# Shaping a minibinder against a DUF1292 protein

The target is a DUF1292 domain-containing protein from the Terrabacteria group. Its binding site spans several strands, their connecting loops and a helix near the C terminus.

Target sequence: MSRISIKNMDGTMEEVDLVNAFKINELNKRFVILSKGESAGEGMSKIYVSEFIENEPGVYSLVGIKDDQIWQRVKEAMKQIVES

The starting binder has 85 residues: DDDDKVETYTLELSKVDKKGKKIGKRKITFTIIKDKKGNVTVIITDDGKTTIIKFELESEIDGTLYLSITINGKKRKFVLVRYKN

A model of the two together, with the target as the first chain:
Amino acid sequence: MSRISIKNMDGTMEEVDLVNAFKINELNKRFVILSKGESAGEGMSKIYVSEFIENEPGVYSLVGIKDDQIWQRVKEAMKQIVES
Amino acid sequence: DDDDKVETYTLELSKVDKKGKKIGKRKITFTIIKDKKGNVTVIITDDGKTTIIKFELESEIDGTLYLSITINGKKRKFVLVRYKN
Repeated sequence: MSRISIKNMDGTMEEVDLVNAFKINELNKRFVILSKGESAGEGMSKIYVSEFIENEPGVYSLVGIKDDQIWQRVKEAMKQIVES
Repeated sequence: DDDDKVETYTLELSKVDKKGKKIGKRKITFTIIKDKKGNVTVIITDDGKTTIIKFELESEIDGTLYLSITINGKKRKFVLVRYKN
């Protein structure tokens, strides 16, 4: 698993496990799927999806997904990845 | 039809030490391969190391996606969470 360091909005650095990255062309936005090792109960873990941007060359920040319509589109993209 | 679809994304990252100082560069490549049967394989290449990841939808309950993710043949269960900062 690829561990990466991300820069939080307060300037601190956080290490997370990078699971995937993808782009949604109609939104012109890029997304990462990442794990922080957090439990969700019942033998499950949490897996996060976030938009990311390059704020310095080679340094990316997580933007978050606050818009519900973007979140729905991201969930549809995730279903397209997993449905075979 | 011989119509495999391949998408590739590459991220160039700065390597940082524990103090946040840039100490080098790192390249991570994601290769998404969709075959004619609809099978999807995600291949992550990270500084010469390769990880094979497969995603499966377990359920969707009240808009929440529950996934199984197989990483190098080992399956684990996850709940998909929106990162909000």

Every structure and binding effect here is computed, and none is measured. All substitutions are in the binder, and each candidate is built from and compared with the running best, initially the starting design.

## The surface around target Asn20

Problem: What does Phe30Trp/Asp46Ala/Phe55His do to the starting design?

Solution: It scores below it and is dropped. Trp30 reaches target Phe22 but gives up packing on Leu18 and Asn20. Ala46 cannot keep the hydrogen bond to target Ser2. His55 bonds to target Asn20 but leaves the nonpolar Val19 and Ile33. Any of these could contribute.

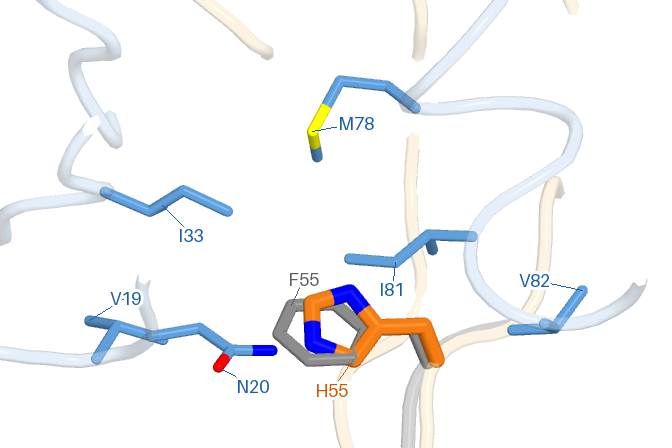
Phe55His near target Val19, Asn20, Ile33, Ile81 and Val82, with the old side chain gray, the new one orange and target residues blue. Each close-up shows one of several predicted models, with close polar atoms joined by dashes; only those that persist from model to model count as bonds in the text.

Problem: How does Ser14Phe/Phe55Met/Leu67Thr fare?

Solution: Predicted affinity decreases, so it is set aside. Phe14 packs on target Gly58 and Val59 but loses serine's backbone bond to Gly58. Met55 keeps target Ile33 and Val82, exchanging Val19 and Ile81 for Asn20. Position 67 only grazes the target either way. The effects cannot be separated here.

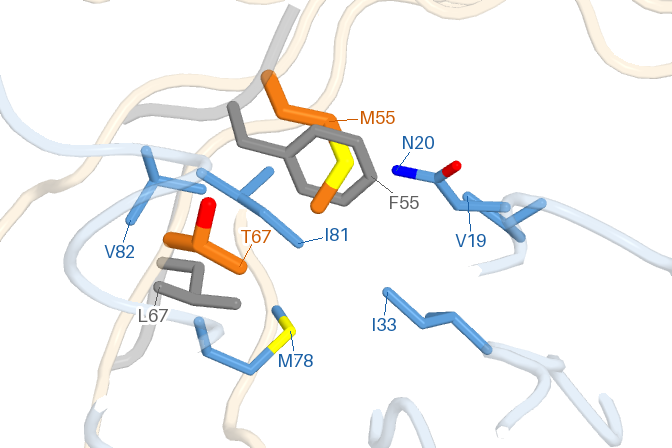
Phe55Met and Leu67Thr near target Asn20, Ile33, Met78 and Val82.

Problem: What follows from Leu11Gly/Phe55Tyr/Arg76Ile?

Solution: A large predicted loss rules it out. Glycine has no side chain to replace leucine against target Phe52 and Tyr60, and Ile76 forfeits the hydrogen bond to target Ser45. Tyr55 bonds to target Asn20 but leaves Val19, Ile33 and Ile81. The damage may be cumulative.

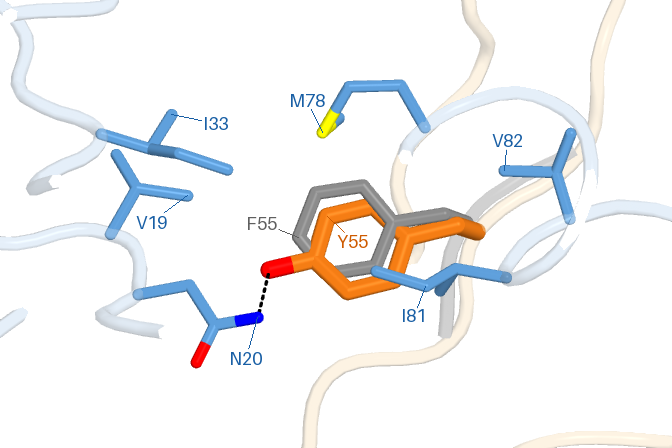
Phe55Tyr near target Val19, Asn20, Ile33, Ile81 and Val82.

## The binder's strands and the edges of the site

Problem: Where does Tyr9His/Ser14Ala/Phe30Tyr land?

Solution: It scores about level, and the starting design stays. His9 gives up only a marginal touch on target Ala21, while Ala14 preserves the backbone bond to target Gly58 and packs there. Tyr30 retains only target Ala21, so small gains and losses may cancel.

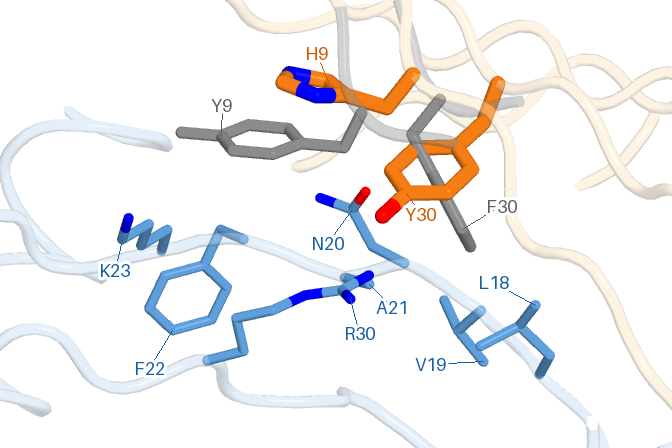
Phe30Tyr and Tyr9His near target Leu18, Asn20, Ala21 and Phe22.

Problem: What comes of Tyr9Ile/Glu12Asn/Val81Lys?

Solution: Predicted affinity increases, and all three substitutions enter the running best. Ile9 packs on target Ala21 and Phe22, where tyrosine hardly made contact. Asn12 keeps the backbone bond to target Tyr60, and Lys81 keeps valine's contacts along target residues 46 to 49. The new nonpolar packing is a plausible cause, though it is not isolated.

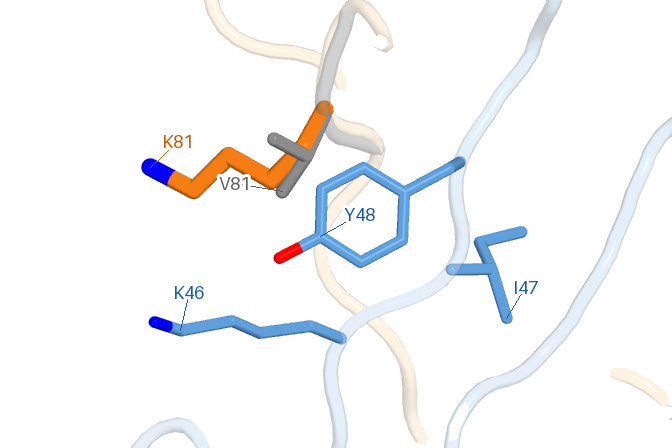
Val81Lys beside target Lys46, Ile47 and Tyr48.

Problem: Does Gly38Pro matter?

Solution: The prediction hardly moves, and glycine stays. Gly38 brushes target Ser84, and proline merely brushes Val82 instead. This peripheral position seems to tolerate a more rigid backbone.

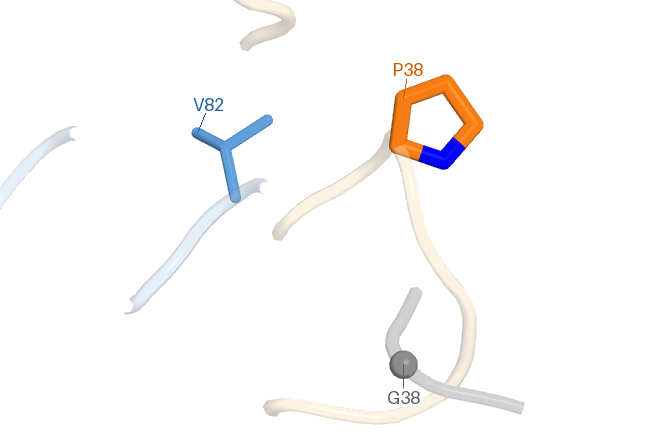
Gly38Pro near target Val82, with the old binder laid onto the new pose.

Problem: What is the effect of Asn12Glu/Ile53Thr/Val79Ile?

Solution: It roughly ties the running best and is not kept. Position 12 still bonds through its backbone. The smaller, polar Thr53 loses target Val19, while Ile79 packs on target Ala40 and Met44 instead of Lys46 and preserves its strand pairing. These shifts may offset each other.

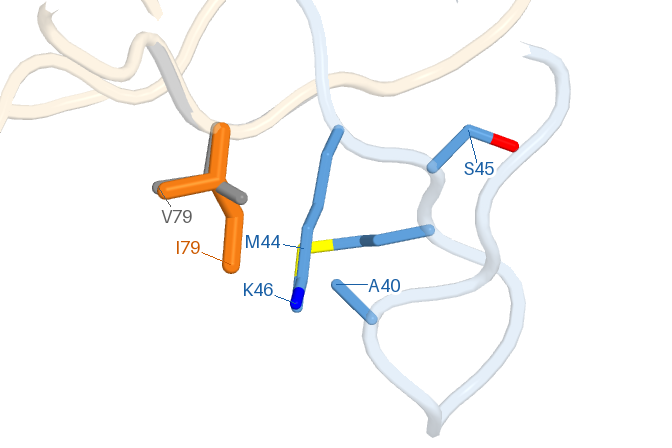
Val79Ile near target Ala40, Met44, Ser45 and Lys46.

Problem: How does Leu11Phe compare?

Solution: Predicted affinity is essentially unchanged, so leucine remains. The ring keeps target Phe52 and Tyr60 and adds Leu18 and Ala21, but binder Ser14 loses its backbone bond to target Gly58. More contact need not bring a predicted gain.

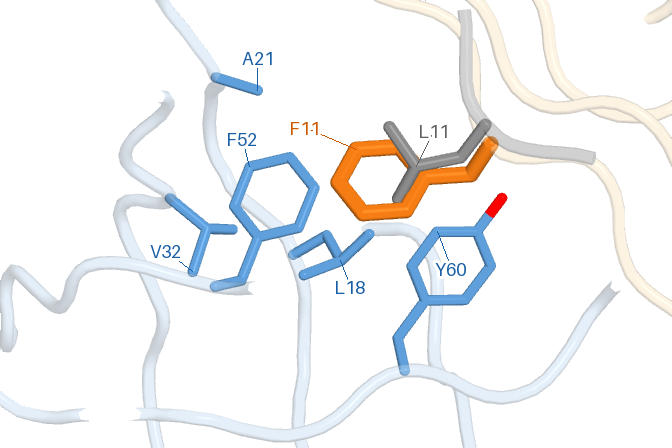
Leu11Phe among target Leu18, Ala21, Phe52 and Tyr60.

## The target's termini and paired strand

Problem: What happens with Ile44Leu?

Solution: It scores above the running best and replaces it. Isoleucine packed on target Val19, whereas leucine, which branches farther from the backbone, lies against Met1 and Ser2. Elsewhere, binder Lys54 gains a salt bridge and Phe55 a backbone bond, both to target Glu83. The benefit may come partly from this wider resettling.

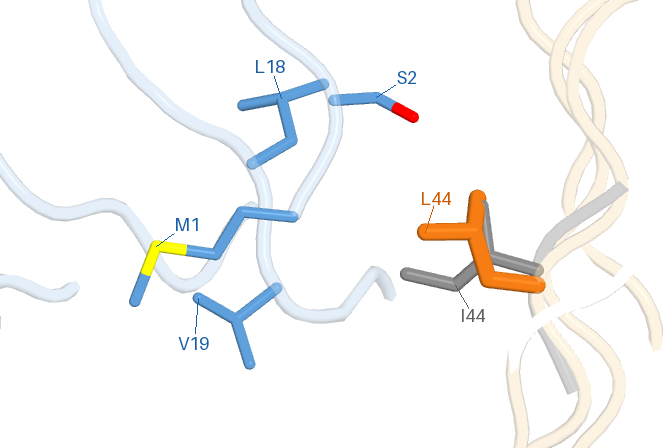
Ile44Leu near target Met1, Ser2, Leu18 and Val19.

Problem: What does Lys81Met change?

Solution: The prediction stays about even, and lysine is retained. Both side chains pack on target Lys46 and Tyr48, with the same backbone bonds to Ile47 and Val49. Strand pairing apparently matters more here than charge.

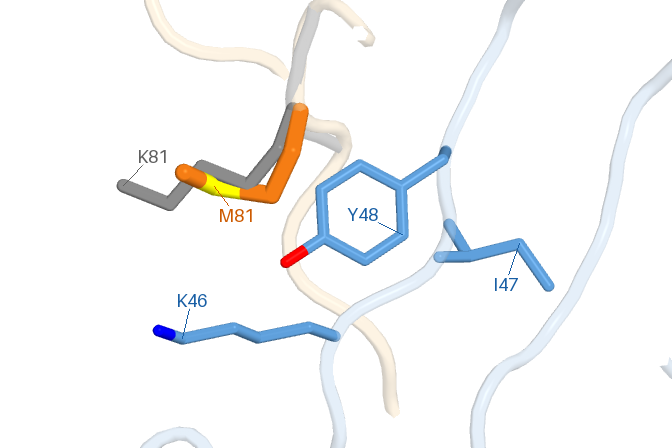
Lys81Met beside target Lys46, Ile47 and Tyr48.

Problem: And next door, Arg82His?

Solution: It scores far below the running best and is discarded. Arginine packs on target Ile65 and Trp71 and forms a salt bridge with Asp68. Histidine, shorter and mostly uncharged, packs on and bonds to Trp71 alone. The site appears to need arginine's reach and positive charge.

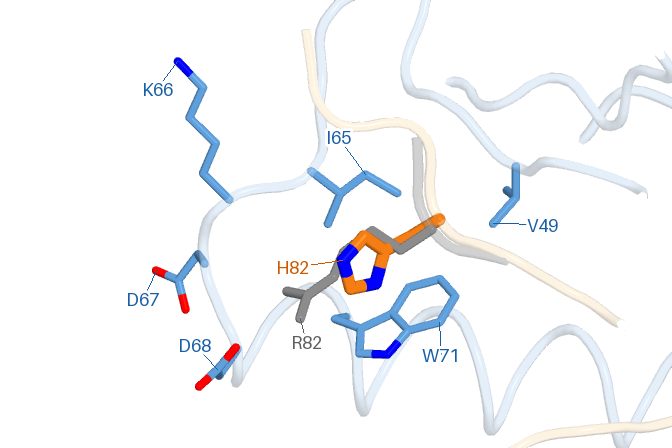
Arg82His near target Ile65, Asp68 and Trp71.

## Across the target's sheet

Problem: What does Phe55Met do by itself?

Solution: It brings a predicted gain and joins the running best. Methionine lets go of target Val19 but keeps Asn20, Ile33, Val82 and the backbone bond to Glu83. Binder Glu7 and Val40 also gain packing, on target Phe22 and Glu83 respectively. A flexible nonpolar chain may fit more easily than a ring. Its earlier loss could reflect the accompanying substitutions or the different background.

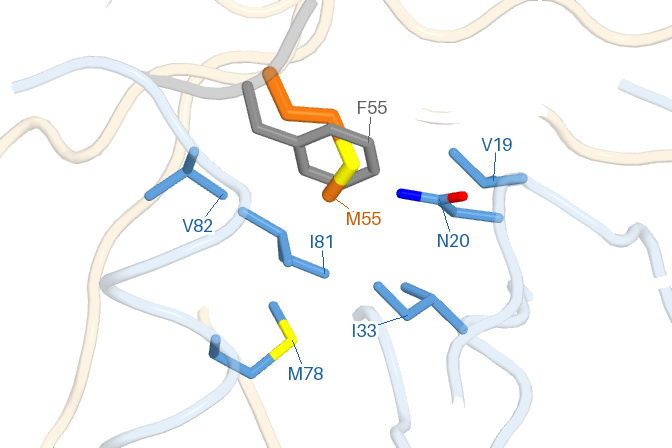
Phe55Met near target Val19, Asn20, Ile33 and Val82.

Problem: What is the result of Leu11Trp?

Solution: Predicted affinity decreases sharply, and leucine stays. Tryptophan adds target Ile4, Leu18 and Val32 to Phe52 and Tyr60. However, binder Glu7, Leu13 and Ser14 lose packing on target Phe22, Ile4 and Gly58, respectively. Since phenylalanine was tolerated, the larger ring may exceed the available room and displace its own strand.

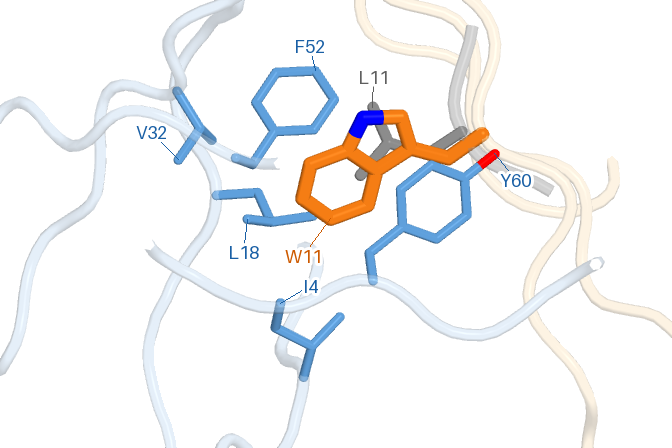
Leu11Trp among target Ile4, Leu18, Val32, Phe52 and Tyr60.

Problem: How does Asn12Glu/Leu44Lys/Lys81Val perform?

Solution: The outcome is a predicted loss, so none is carried forward. Positions 12 and 81 return to their starting residues with the same contacts. Lys44 hydrogen-bonds to target Ser2 but leaves Met1. Putting a charge in place of that nonpolar packing is a likely cost, though the reversions may contribute.

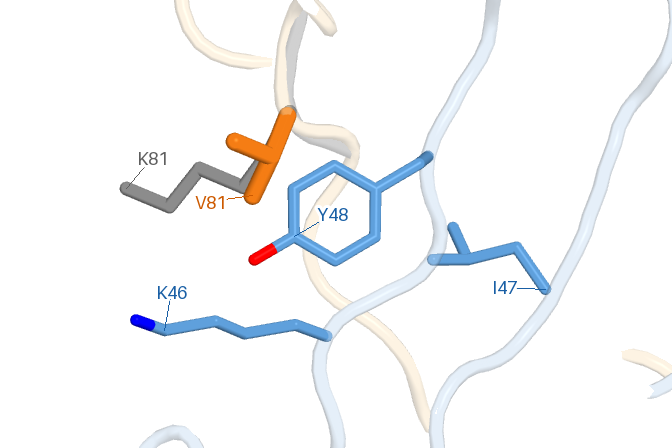
Lys81Val beside target Lys46, Ile47 and Tyr48.

Problem: What about Phe30Ala?

Solution: The candidate scores below the running best and is left behind. Phenylalanine covers target Leu18, Val19, Asn20 and Ala21, while alanine's methyl group reaches only the last two. Binder Ile28 and Leu44 move against target Leu18, apparently without making up for the ring.

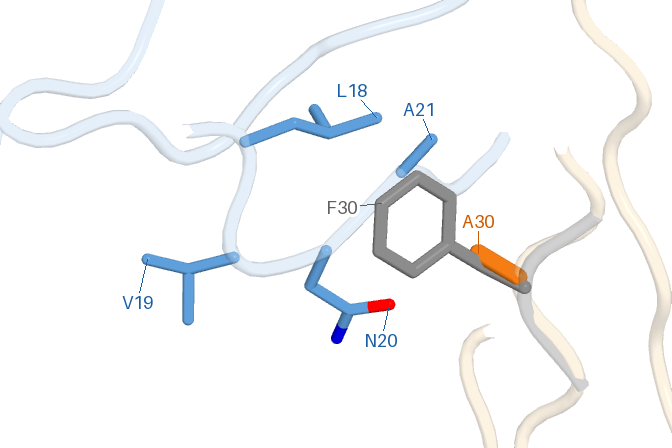
Phe30Ala beside target Leu18, Val19, Asn20 and Ala21.

Problem: Where does Leu11Tyr/Asp46Ser/Gly63Ser stand?

Solution: Predicted affinity falls, leaving the running best in place. Ser46 and Ser63 preserve the bonds to target Ser2 and Lys75. Tyr11 adds target Ala21 and Val32 to leucine's partners, but binder Asn12 loses its bond to target Tyr60, and Glu7 leaves target Phe22 and Lys23. Crowding at position 11 is plausible, though not isolated.

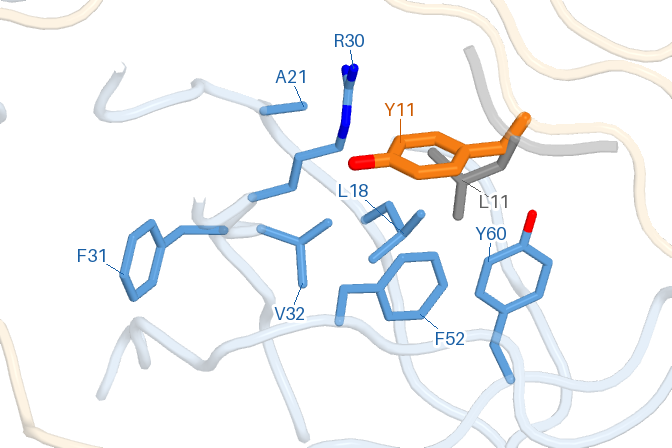
Leu11Tyr among target Ala21, Val32, Phe52 and Tyr60.

## What the target asks of a binder

The overall best carries Tyr9Ile/Glu12Asn/Ile44Leu/Phe55Met/Val81Lys. It scores far above the start, with a confidently predicted interface.

Final sequence: DDDDKVETITLNLSKVDKKGKKIGKRKITFTIIKDKKGNVTVILTDDGKTTIIKMELESEIDGTLYLSITINGKKRKFVLKRYKN

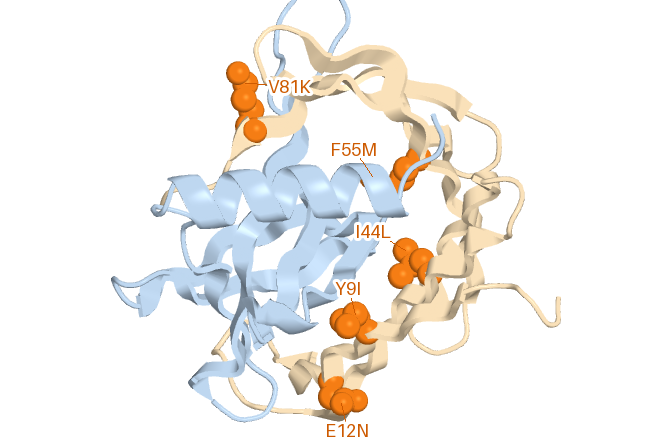
The final complex, with the target pale blue, the binder pale orange and side chains that differ from the start as orange spheres.

The predictions favor a binder whose residues 77 to 83 pair with the target strand at Ser45 to Val49 and with Ile65. Binder position 81 accepts lysine or methionine. Position 82 favors arginine, long and positive enough to lie along target Trp71 and meet Asp68.

Across the sheet, they favor nonpolar side chains of fitting size: leucine or phenylalanine at 11 against target Phe52 and Tyr60, phenylalanine at 30 over Leu18 to Ala21, leucine at 44 beside Met1, and methionine at 55 against Ile33 and Val82. Isoleucine at 9, against target Ala21 and Phe22, probably helps.

They disfavor histidine at 82, tryptophan at 11 and alanine at 30. Glycine or tyrosine at 11, lysine at 44 and polar rings at 55 also warrant caution, although each appears only alongside other substitutions.